# Fitting an antibody Fv to a Brevibacillus reuszeri protein

The target, a hemoglobin-interacting domain-containing protein from Brevibacillus reuszeri (possibly a single domain): MPAPDVTATATASRDVVFTFSTDAEGEAWRTNITGIYIDGNNRNYLPYFTINNAGTLATDGMGWSAGSTFTFIVKSNGYRDVVKTVTIPS

The starting antibody Fv: VH: QVQLQESGPGLVKPSETLSLTCTVSGGSGSLSDYFWTWIRQSPGKGLEWIGHIIVSGKPYYNPSLKSRLTISIDTSKTQFSLKLSSVTAADTAIYYCVRRDFLVYTPIWGQGTMVTVSS VL: DIQMTQSPSSLSASVGDRVTITCQASQDIDGNLNWYQQKPGKAPKLLIYDADKLQTGVPSRFSGSGSGTDFTFTISSLQPEDIATYFCQHENAPYIAFGGGTKVEIK

This is the structural model for those sequences.
Amino acid sequence: MPAPDVTATATASRDVVFTFSTDAEGEAWRTNITGIYIDGNNRNYLPYFTINNAGTLATDGMGWSAGSTFTFIVKSNGYRDVVKTVTIPS
Amino acid sequence: QVQLQESGPGLVKPSETLSLTCTVSGGSGSLSDYFWTWIRQSPGKGLEWIGHIIVSGKPYYNPSLKSRLTISIDTSKTQFSLKLSSVTAADTAIYYCVRRDFLVYTPIWGQGTMVTVSS
Amino acid sequence: DIQMTQSPSSLSASVGDRVTITCQASQDIDGNLNWYQQKPGKAPKLLIYDADKLQTGVPSRFSGSGSGTDFTFTISSLQPEDIATYFCQHENAPYIAFGGGTKVEIK
Repeated sequence: MPAPDVTATATASRDVVFTFSTDAEGEAWRTNITGIYIDGNNRNYLPYFTINNAGTLATDGMGWSAGSTFTFIVKSNGYRDVVKTVTIPS
Repeated sequence: QVQLQESGPGLVKPSETLSLTCTVSGGSGSLSDYFWTWIRQSPGKGLEWIGHIIVSGKPYYNPSLKSRLTISIDTSKTQFSLKLSSVTAADTAIYYCVRRDFLVYTPIWGQGTMVTVSS
Repeated sequence: DIQMTQSPSSLSASVGDRVTITCQASQDIDGNLNWYQQKPGKAPKLLIYDADKLQTGVPSRFSGSGSGTDFTFTISSLQPEDIATYFCQHENAPYIAFGGGTKVEIK
């Protein structure tokens, strides 16, 4: 299934935030997430995200390196992967 | 040239608190982008993850130890620490501090320090 | 919790032999499995990450394979300096699980 439309941003505190719809499709997608990966390794970063809020997934205090660029892959059962590239503010 | 060195008492009495510090040296001084990790190894047994902490001060604990465990980080001293309360003989182990990258697999291990819990 | 079952617990082999160690996960872990070497009195050293990727500076005689639940670590031609205990390790973040280890000795 196609995933909901997802926007990925970085905060001034250098956390990553994914934003998506709060309707039934967005909730179904969110509740079926099995993993969040960064391209280039098999580590699942899902536990470092706050995932129980409708319409958002966010890291909490990770402090990703300023100026770095990451490609996140969000996997949800029954949905196509969401692939988003995020650059952390300097 | 980053080095991690564990320090603290090698002998702890039962029911008391095990307290260790890991000192990080030889790097940029930045503690961002790493899981600052404690792992222990019982003599003759395998390795056990204790927990880790990130630069914000948010800790992550092994559920089996969580009720007795505090991990903290002091960014001004480039140190992170472990406190494990109410110890028993089962806590006798070599304790390692480990710097694990967020993204790549280039872990740096300390030398390890033996902690014995004995009367 | 995901359990890692490693076998054998020990083995002896001659210099030049092919050595194979296996690790089985209690659940499907995809390719998220690493292999460590630990020599007596030393901290573990990472050799293989993500099941089959060789860490920088690790000799090519070391290799790994597998996905899902069954993983294999191989030394293609055992050398005297390979005497060590080898561990598989899975990171189900934040948890880290280790196999019980395989002690490798020279005959």

The site consists mainly of two target loops, G40 to Y45 and D60 to S65, along with helical P47 and Y48 and strand residues R14, I38 and F70. Binder residues carry HC or LC for heavy or light chain, and unprefixed residues belong to the target. Numbering is sequential along each chain.

None of these binders has been made or assayed; structures and outcomes alike are computed. Each mutant is compared with the baseline, the best design so far.

## The N42 edge and the hydrophobic center

LC G31->A leaves predicted affinity about the same. The glycine in CDR-L1 makes a backbone hydrogen bond to N42, whereas alanine only grazes it, suggesting that the bond is dispensable. Replacements without a predicted gain are not carried forward.

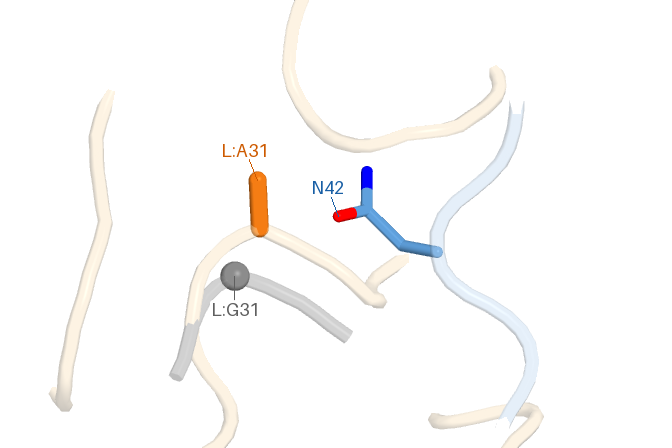
LC G31->A beside N42, with the old side chain gray, the new one orange and target residues blue. In every panel, a dashed line is a polar contact in that particular model; the description keeps to bonds found in a majority of the models.

HC R100->K + LC D50->Y is also computed to be neutral. Lysine withdraws a positive charge from beside R43, while tyrosine rests against N42 without aspartate's hydrogen bond, and neighboring LC bonds to N42 disappear. Reduced repulsion may offset those losses.

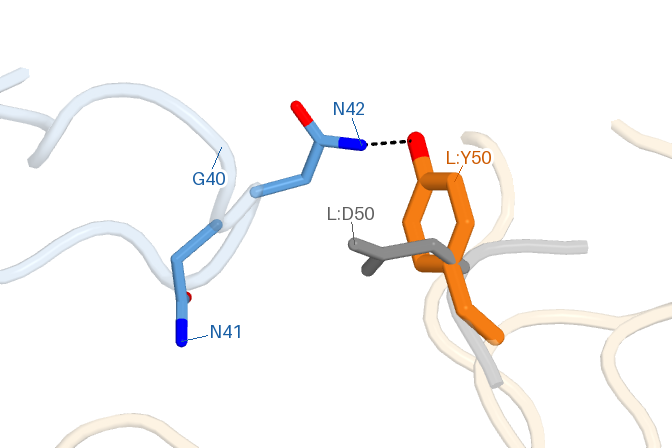
LC D50->Y with G40, N41 and N42.

For HC L103->P, the predicted effect is negative. This CDR-H3 leucine lies against I38 and F70. Proline keeps F70 and the backbone bond to N41 but loses I38, so it probably covers this hydrophobic patch less well.

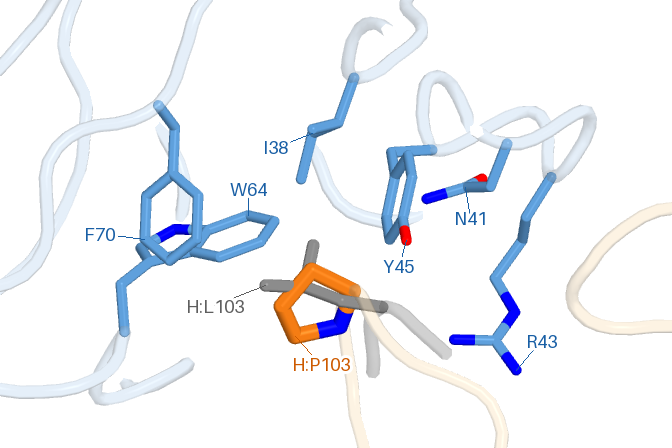
HC L103->P with I38, N41 and F70.

HC D101->Y + HC L103->W is predicted to destabilize the complex. Tyrosine preserves the backbone bond to R43, and tryptophan adds W64 to leucine's contacts. However, LC hydrogen bonds to N42 and the HC K58 salt bridge to D60 are lost. Extra bulk may shift the fit, though neither replacement is isolated.

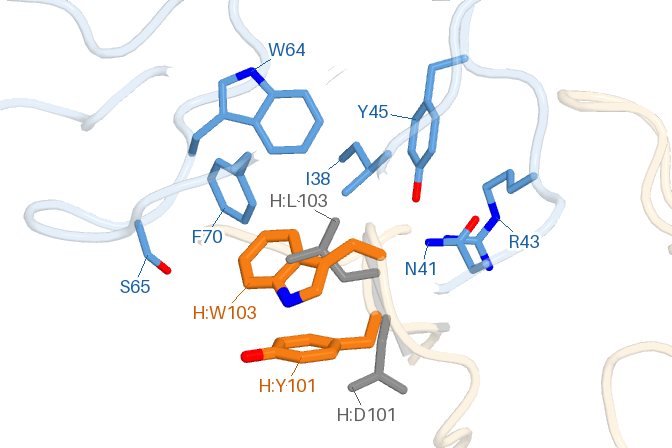
HC D101->Y + HC L103->W with I38, R43, W64 and F70.

With HC F35->V, predicted affinity is lower. The CDR-H1 ring spans R43, Y48 and M62, while valine scarcely reaches Y48. A short side chain seems unable to bridge these separate target segments.

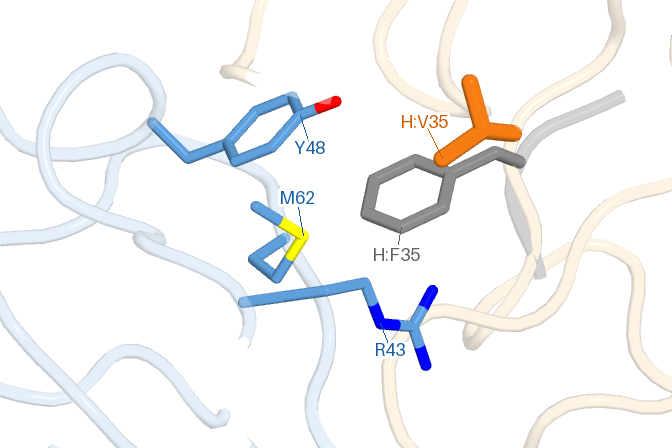
HC F35->V with R43, Y48 and M62.

LC G31->F makes little difference to the prediction. The ring leans on N42 in place of glycine's backbone bond, so this edge appears to tolerate bulk without rewarding it.

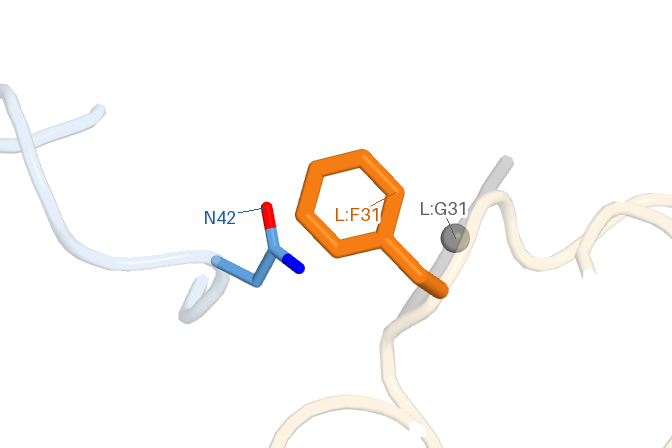
LC G31->F beside N42.

## CDR-H1, CDR-H3 and the surface around W64

HC D33->N + HC L103->I comes out ahead in the prediction and becomes the baseline. Asparagine keeps the hydrogen bond to the S65 backbone but not to its side chain. Isoleucine touches W64 as well as I38 and F70, without the backbone bond to N41. Better hydrophobic fit or removal of a charge could be responsible. The HC K58 salt bridge disappears here too, so it seems inessential.

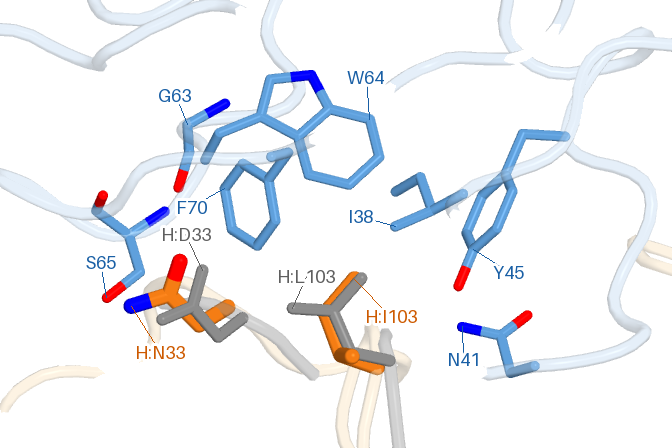
HC D33->N + HC L103->I with I38, W64, S65 and F70.

HC F102->M + LC N32->L comes out level in the prediction. Methionine retains the backbone bonds to R43 and Y45 and contact with M62, but loses W64. Leucine exchanges a hydrogen bond to N42 for contact with R43. These trades may cancel.

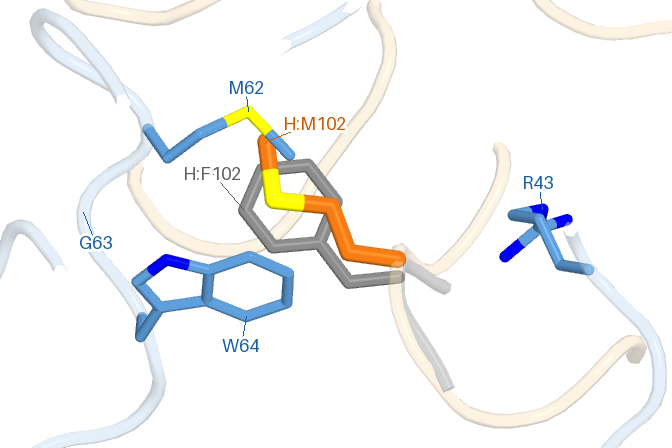
HC F102->M with R43, M62 and W64.

For HC S32->R + HC K58->T, the predicted effect is negligible. Serine's hydrogen bond to R14 gives way to arginine contacts with R14, G63 and the W64 backbone, perhaps offset by repulsion between the two arginines. Threonine gives up only a marginal contact with D60.

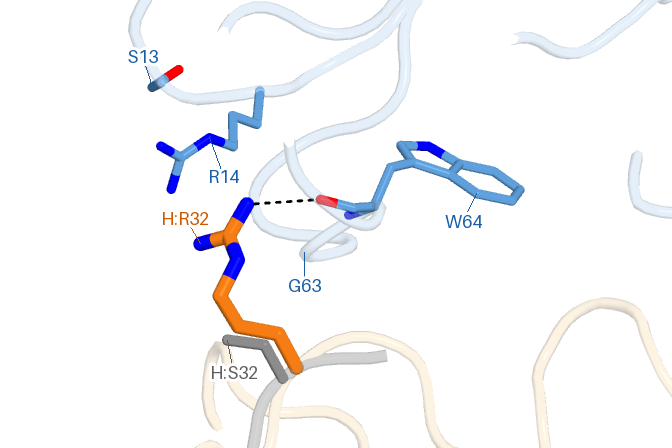
HC S32->R with R14, G63 and W64.

HC S32->G is predicted to stabilize the complex and is carried forward. Glycine loses the R14 bond and only brushes M62 and G63, but backbone-to-backbone hydrogen bonds form from HC N33 to M62 and from HC S56 to G61. Its small size and conformational freedom plausibly let the main chains pair. A replacement can thus act through other residues.

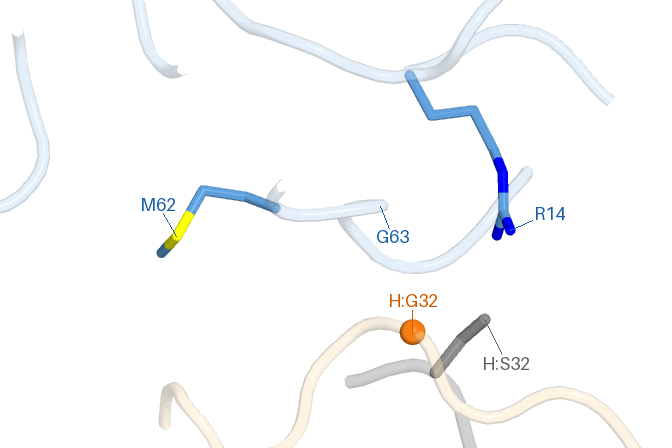
HC S32->G with R14, M62 and G63.

HC G32->Y + HC I54->P is computed to be unfavorable. Tyrosine settles against R14 and G63, and proline maintains isoleucine's contact with M62. The newly formed backbone bonds vanish, as does HC F35's contact with R43.

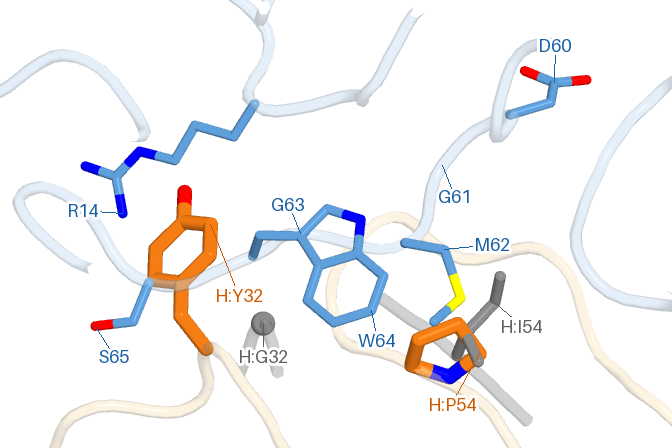
HC G32->Y + HC I54->P with R14, G61, M62 and G63.

HC G32->Y + HC R100->V leaves predicted affinity essentially unchanged. Tyrosine makes the same contacts and the same backbone bonds are lost, while valine removes a positive charge near R43. Either that relief compensates for tyrosine, or proline accounts for the preceding mutant's decline. These pairs cannot separate the explanations.

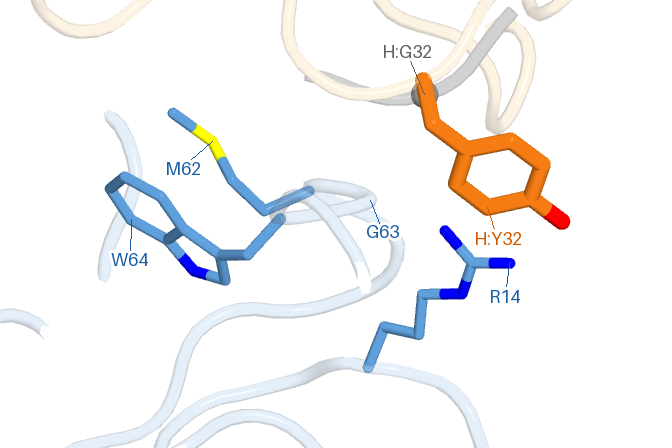
HC G32->Y with R14, M62 and G63.

## CDR-H2 and the tip of CDR-H3

HC K58->T + HC F102->V is predicted to be neutral. Threonine loses only a faint contact with T50. Valine preserves the backbone bonds to R43 and Y45, still meets M62 and W64, and adds packing against Y45. An aromatic ring seems optional here.

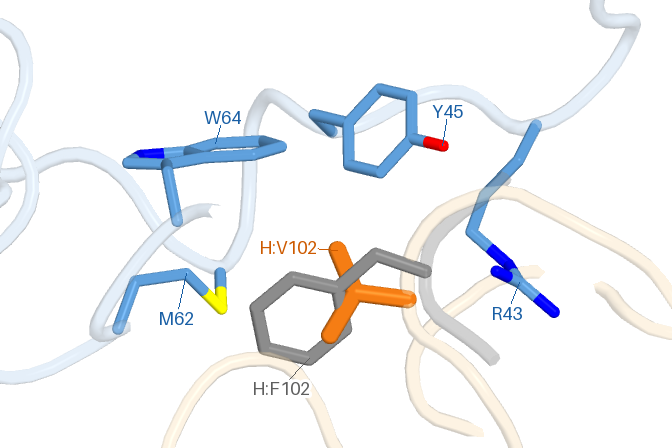
HC F102->V with R43, Y45, M62 and W64.

HC I54->L roughly matches the baseline in the prediction. Both isomers offer M62 a nonpolar surface, and losing the HC S56 backbone bond to G61 has no evident cost in this mutant.

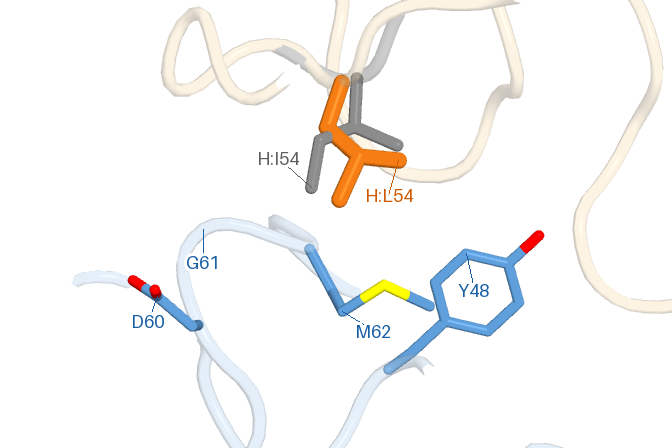
HC I54->L with Y48, G61 and M62.

For HC I103->V + LC G31->Q, the predicted effect is positive, and both replacements join the baseline. Valine keeps the I38 and F70 contacts and the backbone bond to N41, which isoleucine by now also makes. Glutamine, like glycine, only skims N42. HC N33 gains contact with W64, but the contacts do not clearly explain the gain or assign it to either replacement.

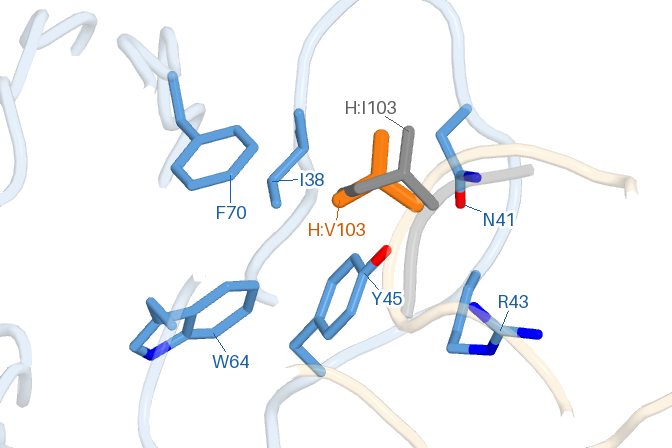
HC I103->V with I38, N41 and F70.

## Contacts at G61, R43 and Y48

HC S56->K + HC F102->L comes out behind in the prediction. Lysine still touches G61 but lacks serine's backbone bond, and HC N33 loses W64. Leucine reproduces phenylalanine's contacts, making the long, charged lysine the likelier cause, although it is not tested alone.

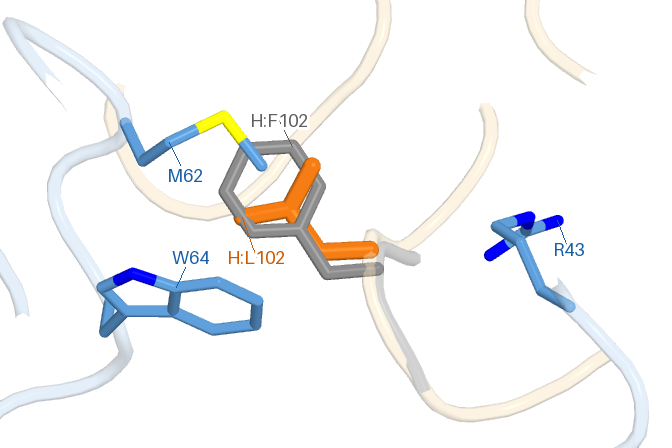
HC F102->L with R43, M62 and W64.

Predicted affinity is lower with LC Q31->R + LC E91->A. Arginine, like glutamine, hardly engages N42. Alanine removes CDR-L3's packing and salt bridge with R43. That probably matters more, since it deprives a target arginine lying near HC R100 of its countercharge.

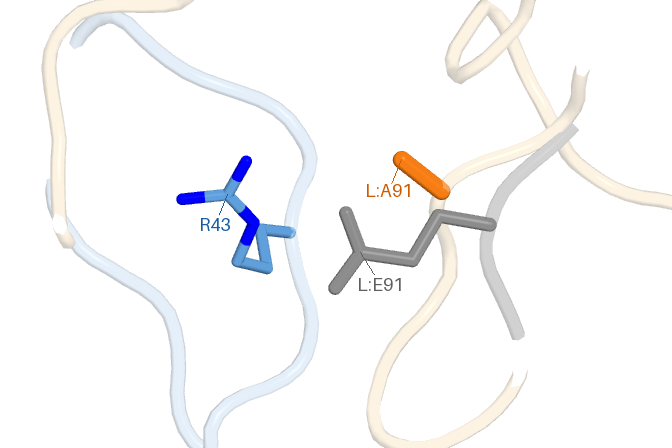
LC E91->A beside R43.

HC S56->R + HC Y60->Q is computed to be strongly unfavorable. Arginine leaves G61, bonds to the S13 backbone and lies against the like-charged R14. Glutamine loses tyrosine's packing with Y48, and HC N33 no longer pairs with M62. Repulsion and lost aromatic contact may together disturb the binding geometry.

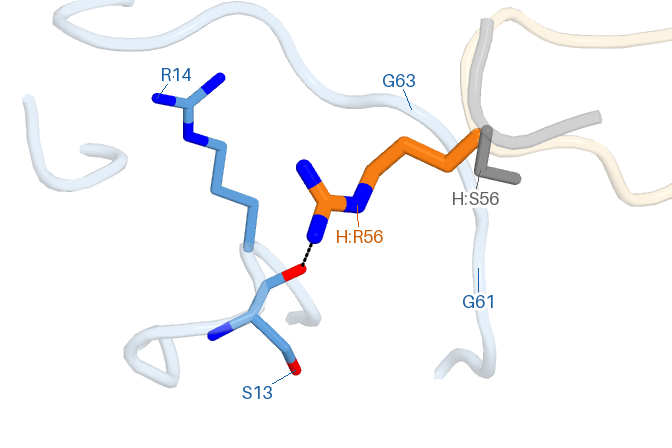
HC S56->R with S13, R14, G61 and G63, with the old binder overlaid on the new pose.

## The whole interface

The best design carries HC S32->G + HC D33->N + HC L103->V + LC G31->Q. It comes out far ahead of the start in the prediction, and its interface is modeled with confidence.

Its sequence: VH: QVQLQESGPGLVKPSETLSLTCTVSGGSGSLGNYFWTWIRQSPGKGLEWIGHIIVSGKPYYNPSLKSRLTISIDTSKTQFSLKLSSVTAADTAIYYCVRRDFVVYTPIWGQGTMVTVSS VL: DIQMTQSPSSLSASVGDRVTITCQASQDIDQNLNWYQQKPGKAPKLLIYDADKLQTGVPSRFSGSGSGTDFTFTISSLQPEDIATYFCQHENAPYIAFGGGTKVEIK

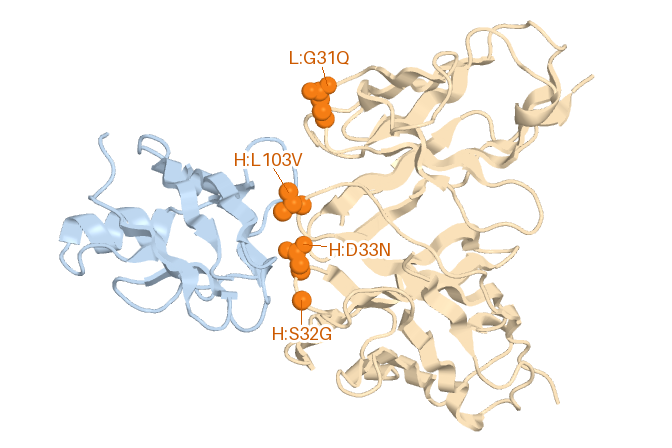
The final complex, with the target pale blue, the binder pale orange and side chains that differ from the start as orange spheres.

The predictions favor main-chain pairing along G61 to G63, with glycine at HC 32, asparagine at HC 33 and serine at HC 56. CDR-H3 holds the other target loop through backbone bonds to N41, R43 and Y45. A compact, branched hydrophobic residue at HC 103 suits I38 and F70, while HC 102 appears to accept several nonpolar shapes. Aromatic HC F35 and HC Y60 against Y48, and acidic LC E91 opposite R43, appear worth keeping. The N42 edge is more permissive.

The predictions argue against shrinking HC F35 to valine or placing proline at HC 103. With less certainty, because the evidence comes from paired replacements, they also discourage extra bulk at HC 101 and HC 103, proline at HC 54, long positive side chains at HC 56, and removal of the HC Y60 ring or the LC E91 charge.